Mutations in a minibinder against an SCP2 domain-containing protein

The target is an SCP2 domain-containing protein from Nitrospirota.

Target sequence: MKTEELERWLARVPKGKKKMPALKGVRGEIKFEAEDGAGSDFQRVEEVACLRIEEGEVELTNHCDQAQAVLVCDSKAEVARLLRGEAHPMVEVLQGRIAAQGDLELALRVILDLRGGSPFAEQKGVRKEKTK

Starting minibinder sequence: MREERRRRRRRRRRIEAEHRRAIAEVVLELLEGKVATIDVLEERLKKMDPNARRILRLFFSFVKEMNKEEKEELKKWLKKVLQ

Predicted starting complex, target first:
């Protein structure tokens, strides 16, 4: 998916709570920040999203009240890739595309779990499963 | 002044390239079966930045949870990056 499509997707990703059983036993808020790459000599960081997690449910909002962890990302497209479960946290850290602060174990574990099946990556009425 | 602080904060938020490479090398050694536990690496870990050590310990746990296909894919990628 191209950068512009990912940014558009991020702006339109559904609000509200979604079920994610893989995160049972997990509780907290993860703040996502993105660098502003609009040709500035300064690398500014903006709060882009907050992932709230409570007992197998996740919710995307625009702001964290009390983030336990912060993921600082290269771009809004990188935030989108993480939320869609399209990025391996180990690879992203090693490439320098993300950095984790605070409870980094929480943040990177959750990103890994999203790779196993992100509730945010579903598309309207598309091929979800090929086997039946 | 403010600009310098922002650049320094962003730089301090990320693991430097040398440390990222060191972590990648250790993870590859684990995948190749050259190290069995993180305790064997104690001396190497002491030379690393504290955040890099926390991340490496976490990555060690991630690798232990991987299935065979995931481990092989990660191993291939690491070999390519570290060439």
């Amino acid at each position: 998916m191209k950068t512009e499509e990912l940014e558009r997707w991020l702006a339109r990703v559904p609000k509200g709570k979604k079920k994610m059983p893989a995160l049972k036993g997990v509780r907290g808020e993860i703040k996502f920040e993105a660098e502003d790459g609009a040709g500035s000599d300064f690398q500014r960081v903006e709060e882009v999203a907050c992932l709230r997690i409570e007992e197998g449910e996740v919710e995307l909002t625009n702001h964290c009240d009390q983030a336990q962890a912060v993921l600082v990302c290269d771009s809004k497209a990188e935030v989108a890739r993480l939320l869609r479960g399209e990025a391996h946290p180990m690879v992203e850290v090693l490439q320098g595309r993300i950095a984790a602060q605070g409870d980094l174990e929480l943040a990177l574990r959750v990103i890994l779990d999203l790779r196993g099946g992100s509730p945010f990556a579903e598309q309207k009425g598309v091929r979800k499963e090929k086997t039946k | 002044m403010r600009e310098e602080r922002r650049r320094r904060r962003r730089r301090r938020r990320r693991i430097e390239a040398e440390h990222r490479r060191a972590i990648a090398e250790v993870v590859l050694e684990l995948l190749e079966g050259k190290v069995a536990t993180i305790d064997v690496l104690e001396e190497r870990l002491k030379k690393m930045d504290p955040n890099a050590r926390r991340i490496l310990r976490l990555f060690f746990s991630f690798v232990k949870e991987m299935n065979k296909e995931e481990k092989e894919e990660l191993k291939k990628w690491l070999k390519k990056v570290l060439q």

Nothing here comes from a binding experiment; structures and outcomes alike are predictions.

The variant R13F, in the loop after the binder's first helix, scores below the starting design. R13 forms a salt bridge with target E33 and lies against target V72 and Q101. Phenylalanine cannot pair with the acid, and it settles on target A100 and Q101. The binder also shifts, losing the hydrogen bond from R14 to the backbone of target G96 and the contacts of A24 and F59 with target L94. The penalty may therefore reflect this wider disturbance as much as the missing charge. The starting design remains the working design.

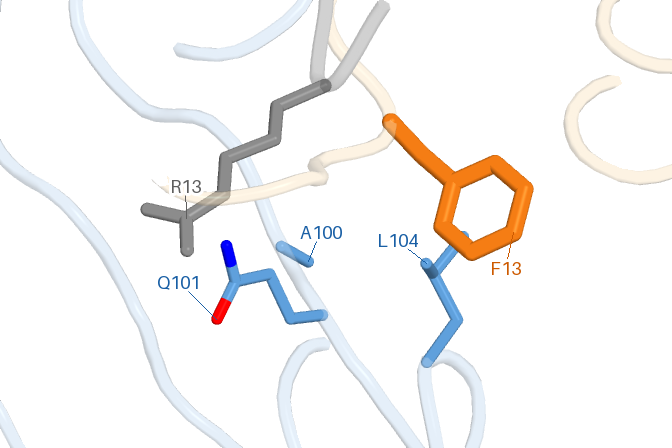
R13F near target A100, Q101 and L104, with the old binder laid onto the new pose, the old side chain in gray, the new one in orange and target residues in blue. Dashes in these pictures mark polar contacts in a single prediction; the discussion ignores those that don't recur across predictions.

With F62I, in helix 4, predicted affinity is higher than for the working design. F62 spreads over target P89, M90, L108, R109 and L112, whereas the smaller isoleucine touches only M90, R109 and L112. The binder's loop changes too: R13 releases target E33, V72 and Q101, R12 meets target V45, and the R11 backbone hydrogen-bonds to target Q101. A compact aliphatic side chain may fit this largely nonpolar patch more easily than a ring, though the local contacts alone do not explain the gain. F62I is carried forward.

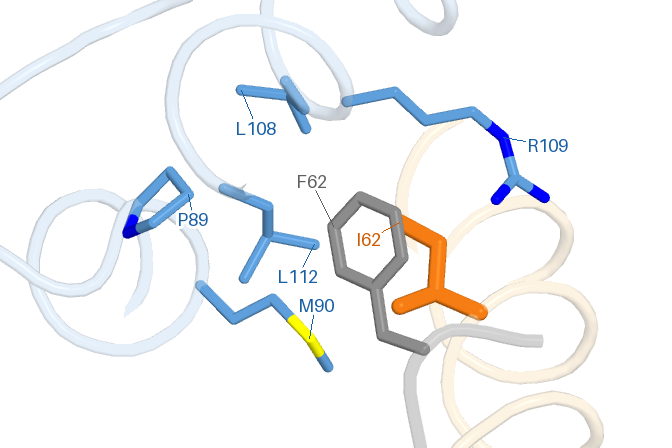
F62I beside target P89, M90, L108, R109 and L112.

A variant combining R12Y and M66F, in separate loops, with V81L in helix 5 scores above the working design. Y12 replaces the arginine's salt bridge to target E33 with a hydrogen bond, stays against target F42 and V72, and exchanges target V45 for Q101; its backbone still bonds to target Q43. M66 only grazes target H88 and M90, but F66 rests on target M90 and L112. Position 81 moves from target Q95 to L94. In helix 4, I62 trades target M90 and L112 for L108, V63 meets target M90, and S61 loses its hydrogen bond to target R109. Better coverage of nonpolar surface is a plausible cause, but no one mutation can take the credit. All three join the working design.

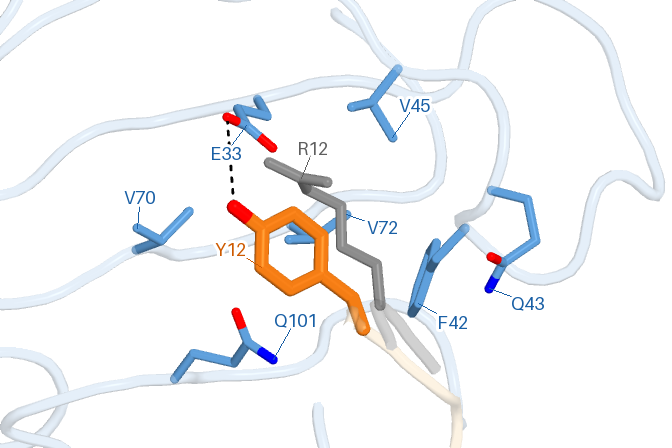
R12Y among target E33, F42, Q43, V45, V72 and Q101.

Together, R8S in helix 1 and I55G and E65Y in helix 4 give a far lower predicted affinity. S8 drops a faint contact with target Q43, and G55 brushes target M90 where I55 brushed V93 and L104. Y65 gives up the salt bridge to target R109, instead leaning on that residue and hydrogen-bonding to target E105. The binder repositions: K64 gains a salt bridge to target E105, while L58 leaves that residue and F59 leaves target V93. Glycine may destabilize helix 4, but its effect is not isolated. The variant is discarded.

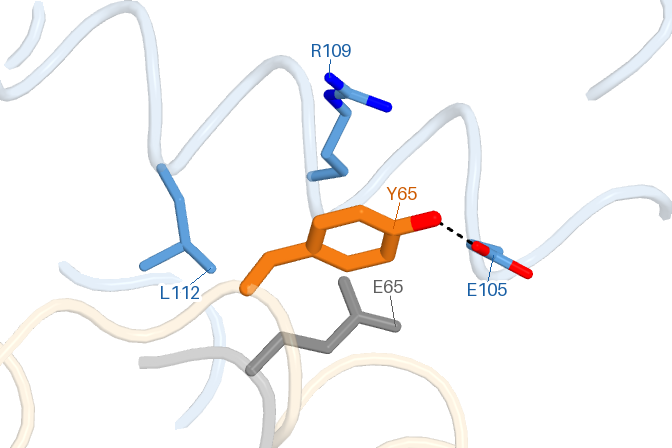
E65Y with target E105, R109 and L112, the old binder superimposed on the new pose.

The combination of E4L in helix 1, R14Y in the following loop and W77L in helix 5 scores about level with the working design. Position 4 has no lasting contact in either form. R14 makes a salt bridge with target D41, touches target F42 and bonds to the backbone of target G96. Tyrosine instead hydrogen-bonds to target E35 and lies across target G96, I98 and A99. L77 keeps the tryptophan's contact with target V91 and adds H88. The new contacts may roughly offset the old, and none of these mutations is kept.

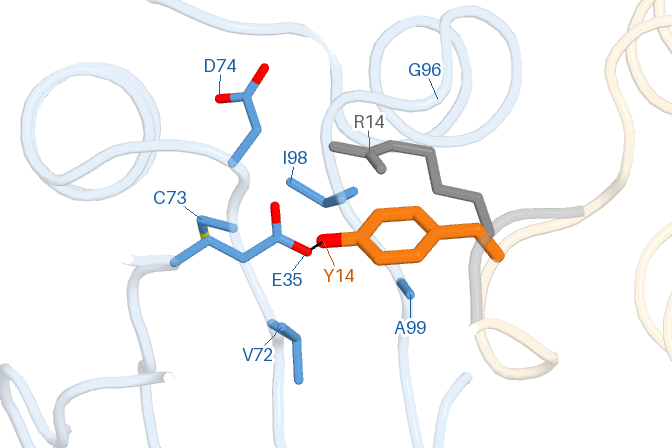
R14Y near target E35, G96, I98 and A99.

On its own, E4L leaves predicted affinity essentially unchanged. Neither glutamate nor leucine engages the target consistently from this part of helix 1, which probably explains why removing the charge matters so little. E4 stays.

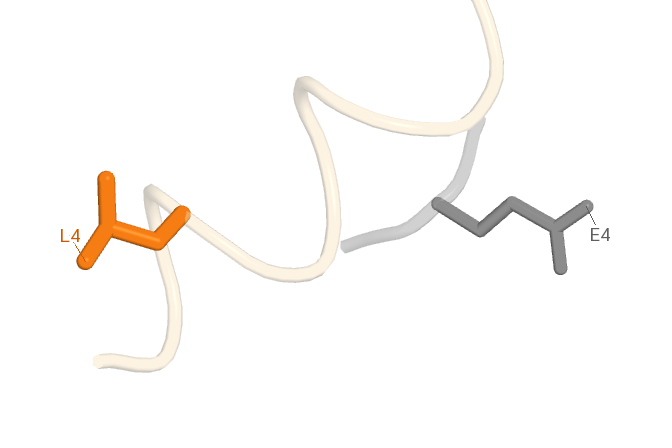
E4L with the old binder overlaid on the new pose and no target residue near enough to draw.

The loop mutation I15V scores on a par with the working design. I15 only skims target V93, and valine, one carbon shorter, has no persistent partner. There appears to be little to lose, and the mutation is not adopted.

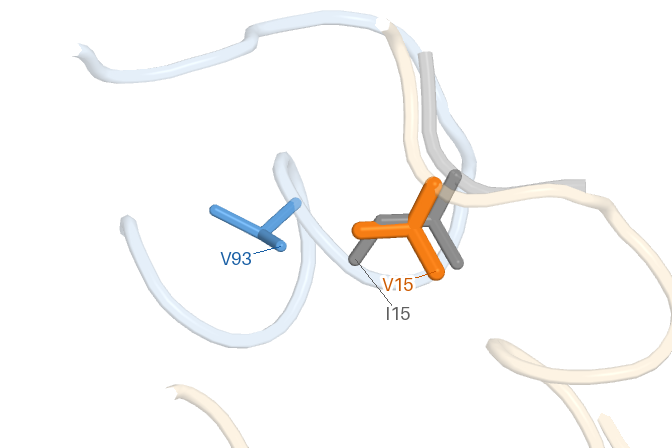
I15V next to target V93.

Predicted affinity is about the same when R20V in helix 2, L58I in helix 4 and W77L in helix 5 are made together. Valine remains on target L94 but loses the arginine's contact with target G96 and its hydrogen bonds to the backbone of target L94 and Q95. I58 holds target L104 and E105 but not L108, and L77 again adds target H88 to V91. Elsewhere, I15 gains target V93 and L94, S61 bonds to target E105, and L74 leaves target M90. The R20 hydrogen bonds seem dispensable in this combination, possibly because other contacts compensate. The working design is unchanged.

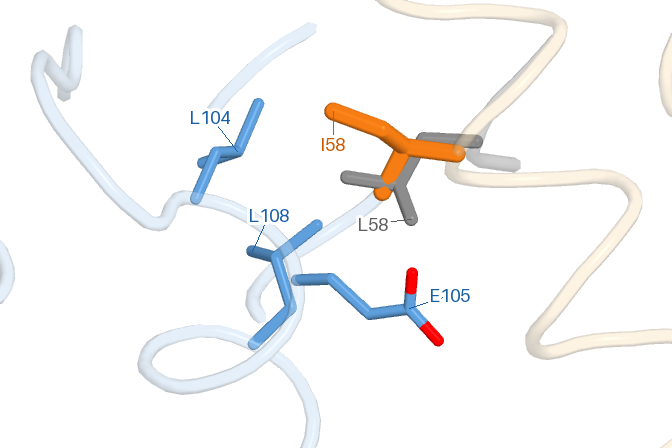
L58I alongside target L104, E105 and L108.

L81Y, in helix 5, scores much like the working design. The leucine makes a nonpolar contact with target L94, whereas tyrosine hydrogen-bonds to that residue's backbone. A24 and W77 also come against target L94, and W77 reaches target Q95. These additions bring no evident net benefit, so L81 is retained.

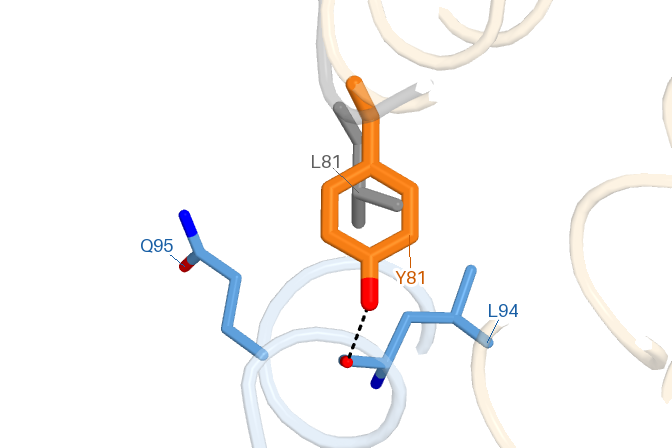
L81Y with target L94 and Q95.

The helix 4 mutations I55V, L58A and E65I jointly make no clear difference to predicted affinity. V55 sits against target L104, which I55 touches only lightly. A58 also contacts target L104 but no longer reaches target E105 or L108. At position 65, the salt bridge with target R109 gives way to a glancing contact. R54 gains a hydrogen bond to the backbone of target A100, and V63 parts from target M90. This stretch appears to tolerate smaller side chains and loss of the charge pair, at least in combination. The variant is set aside.

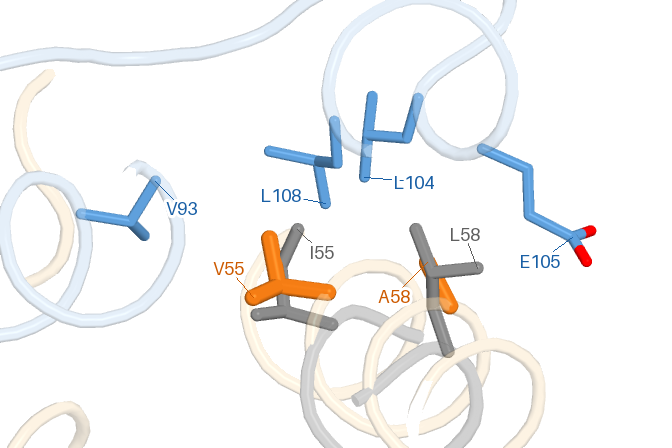
L58A and I55V near target V93, L104, E105 and L108.

The single mutation E65S, in helix 4, scores about even with the working design. Serine hydrogen-bonds to target R109 in place of the glutamate's salt bridge, and binder R9 picks up a contact with target Q43. A neutral polar group apparently serves as well as a charge here. It is not carried forward.

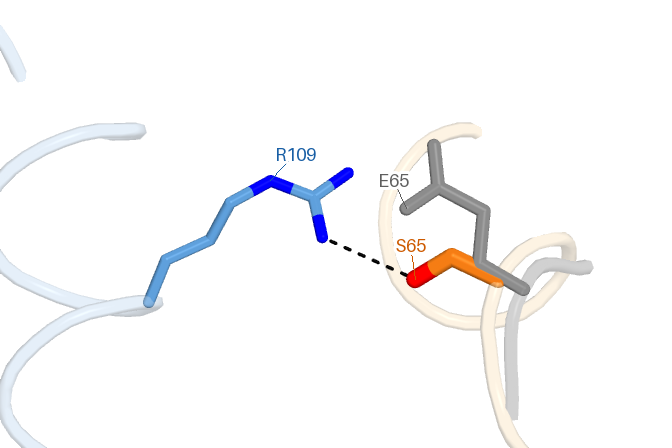
E65S beside target R109.

With E65D at the same site, predicted affinity holds steady. Aspartate is one methylene shorter than glutamate yet preserves the salt bridge, perhaps because the long side chain of target R109 can adjust. The working design keeps E65.

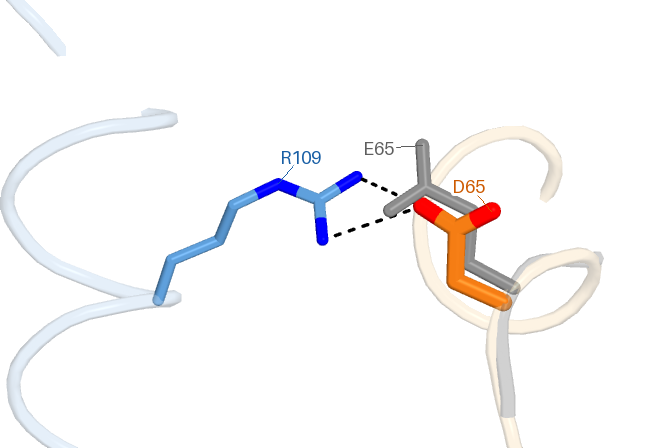
E65D shown with target R109.

R20Q, in helix 2, gives a variant that scores close to the working design. Glutamine lies against target L94 and Q95 and keeps the hydrogen bond to the Q95 backbone, but not the arginine's bond to L94. The binder moves, forming backbone-to-backbone hydrogen bonds from R10 to target G102 and from Y12 to target A100. Meanwhile R14, L58 and V63 lose target F42, L108 and M90, respectively. The gains and losses may cancel, and R20 remains.

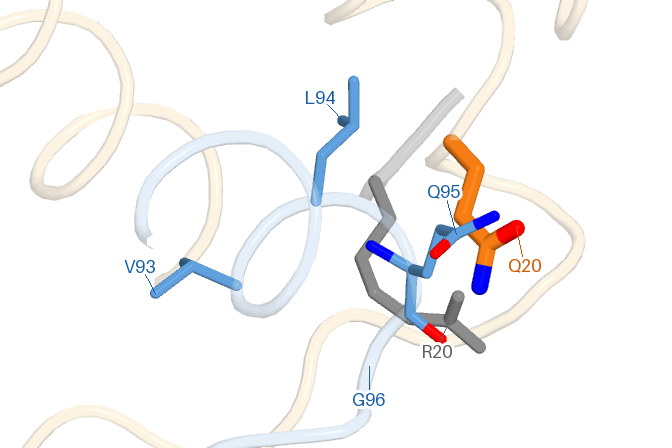
R20Q by target V93, L94, Q95 and G96.

For the loop mutation R11W, predicted affinity is comparable to that of the working design. R11 hydrogen-bonds to target Q101 through its backbone, while tryptophan rests against the same residue, and binder R20 gains side-on contact with target Q95. The large ring finds no nonpolar partner, which may be why it adds nothing. It is not kept.

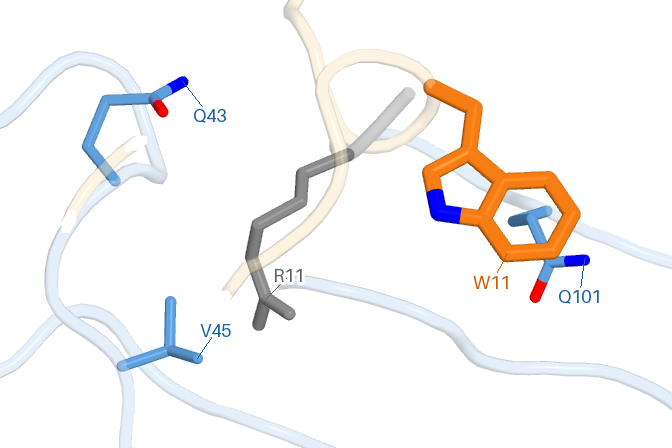
R11W near target Q43, V45 and Q101.

A24L, in helix 2, scores neither clearly above nor clearly below the working design. Leucine turns the alanine's marginal contact with target L94 into a firmer one. The binder also changes position, with R10 and Y12 bonding to the backbone of target G102 and A100. However, R14 loses target F42 and its salt bridge to target D41, and R20 no longer lies against target G96. Added bulk here seems to redistribute contacts without a net gain, so A24 stays.

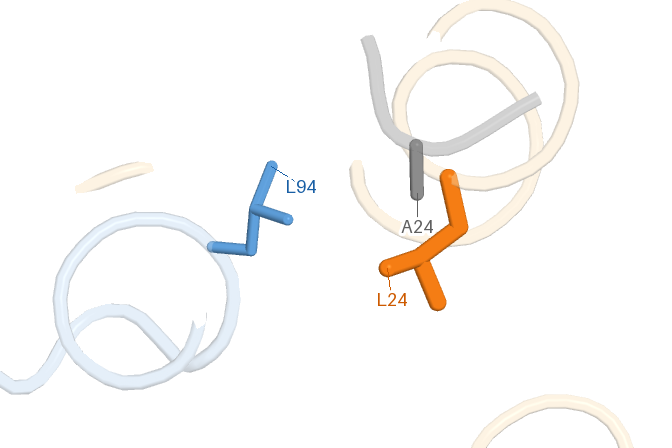
A24L next to target L94.

Predicted affinity hardly moves with R8K, in helix 1. Lysine preserves the positive charge and loses only the arginine's faint contact with target Q43, consistent with a peripheral position. The working design keeps R8.

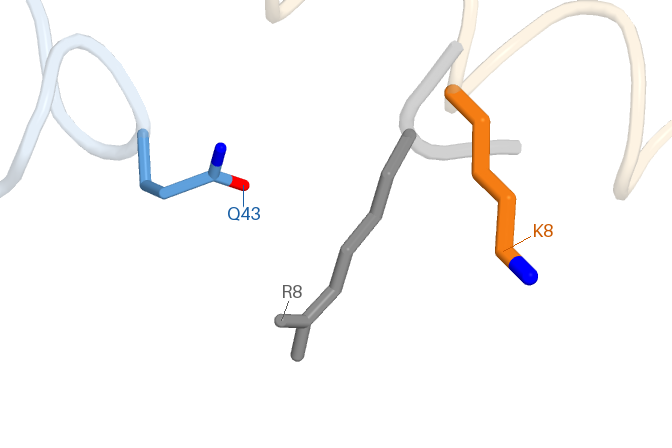
R8K with target Q43.

A variant carrying F59M and V63F in helix 4 and L74V in helix 5 scores far below the working design. F59 spans a hydrophobic patch formed by target M90, V93, L94 and L108, of which methionine reaches only M90 and L94. F63 touches target M90 as the valine does, but with much more bulk, and V74 contacts target H88 where L74 contacts M90. Binder I62 also switches from target L108 to M90. A poorer fit in the nonpolar center of the interface is the likely cause, although the loss cannot be assigned to any one mutation. All three are rejected.

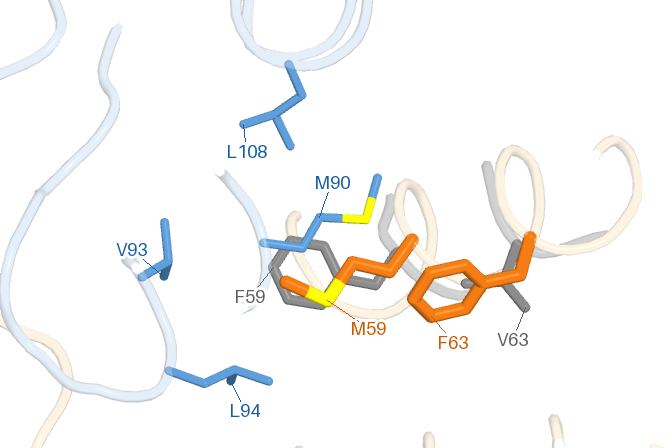
F59M and V63F among target M90, V93, L94 and L108.

R11Q, in the loop after helix 1, leaves predicted affinity about where it was. The backbone hydrogen bond to target Q101 fades to a slight contact. As with R11W, this suggests that neither that bond nor the arginine side chain is essential. The mutation is not adopted.

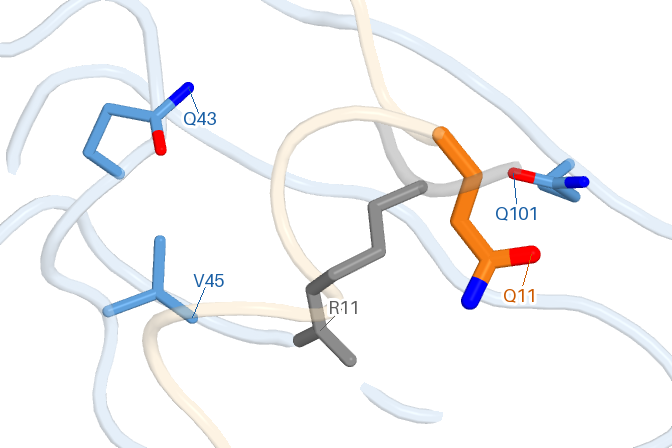
R11Q beside target Q43, V45 and Q101.

The best design overall carries R12Y, F62I, M66F and V81L. It scores above the starting design, and its interface is predicted with confidence.

Final sequence: MREERRRRRRRYRRIEAEHRRAIAEVVLELLEGKVATIDVLEERLKKMDPNARRILRLFFSIVKEFNKEEKEELKKWLKKLLQ

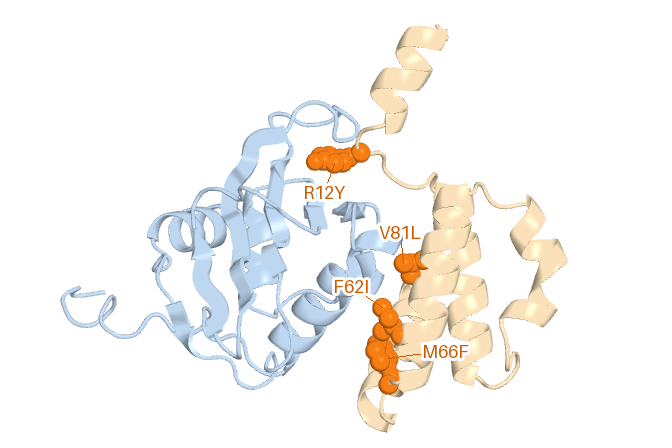
The whole final complex, with the target in pale blue, the binder in pale orange and side chains that differ from the start as orange spheres.

The predictions favor a binder that covers target M90, V91, V93, L94, L108 and L112 with closely fitted nonpolar side chains. In the best design, aromatic F59 spans the center of this surface, aliphatic I62 meets target L108, F66 covers target M90 and L112, and V63 and L74 also rest on target M90. Binder I23 and L81 contact target L94, while W77 contacts target V91, a role that leucine also fills in combined variants. Only isoleucine at 62 shows a benefit by itself; Y12, F66 and L81 are favored as a group.

The binder's loop supplies a second contact area, where Y12 offers a ring to target F42 and V72 and a hydroxyl to target E33. The surrounding polar contacts look more forgiving. R14 pairs with target D41, R20 bonds to the backbone of target L94 and Q95, and E65 pairs with target R109, yet each is replaced in at least one variant with little change in predicted affinity. E73 pairs with target R115, but its contribution is untested. The substitutions tried singly at binder positions 4, 8, 11, 15 and 24 offer no gain.

The predictions disfavor phenylalanine at position 13 in the starting design. They strongly disfavor the combination of R8S, I55G and E65Y, which puts a glycine in helix 4, and that of F59M, V63F and L74V, which reshapes the packing around target M90.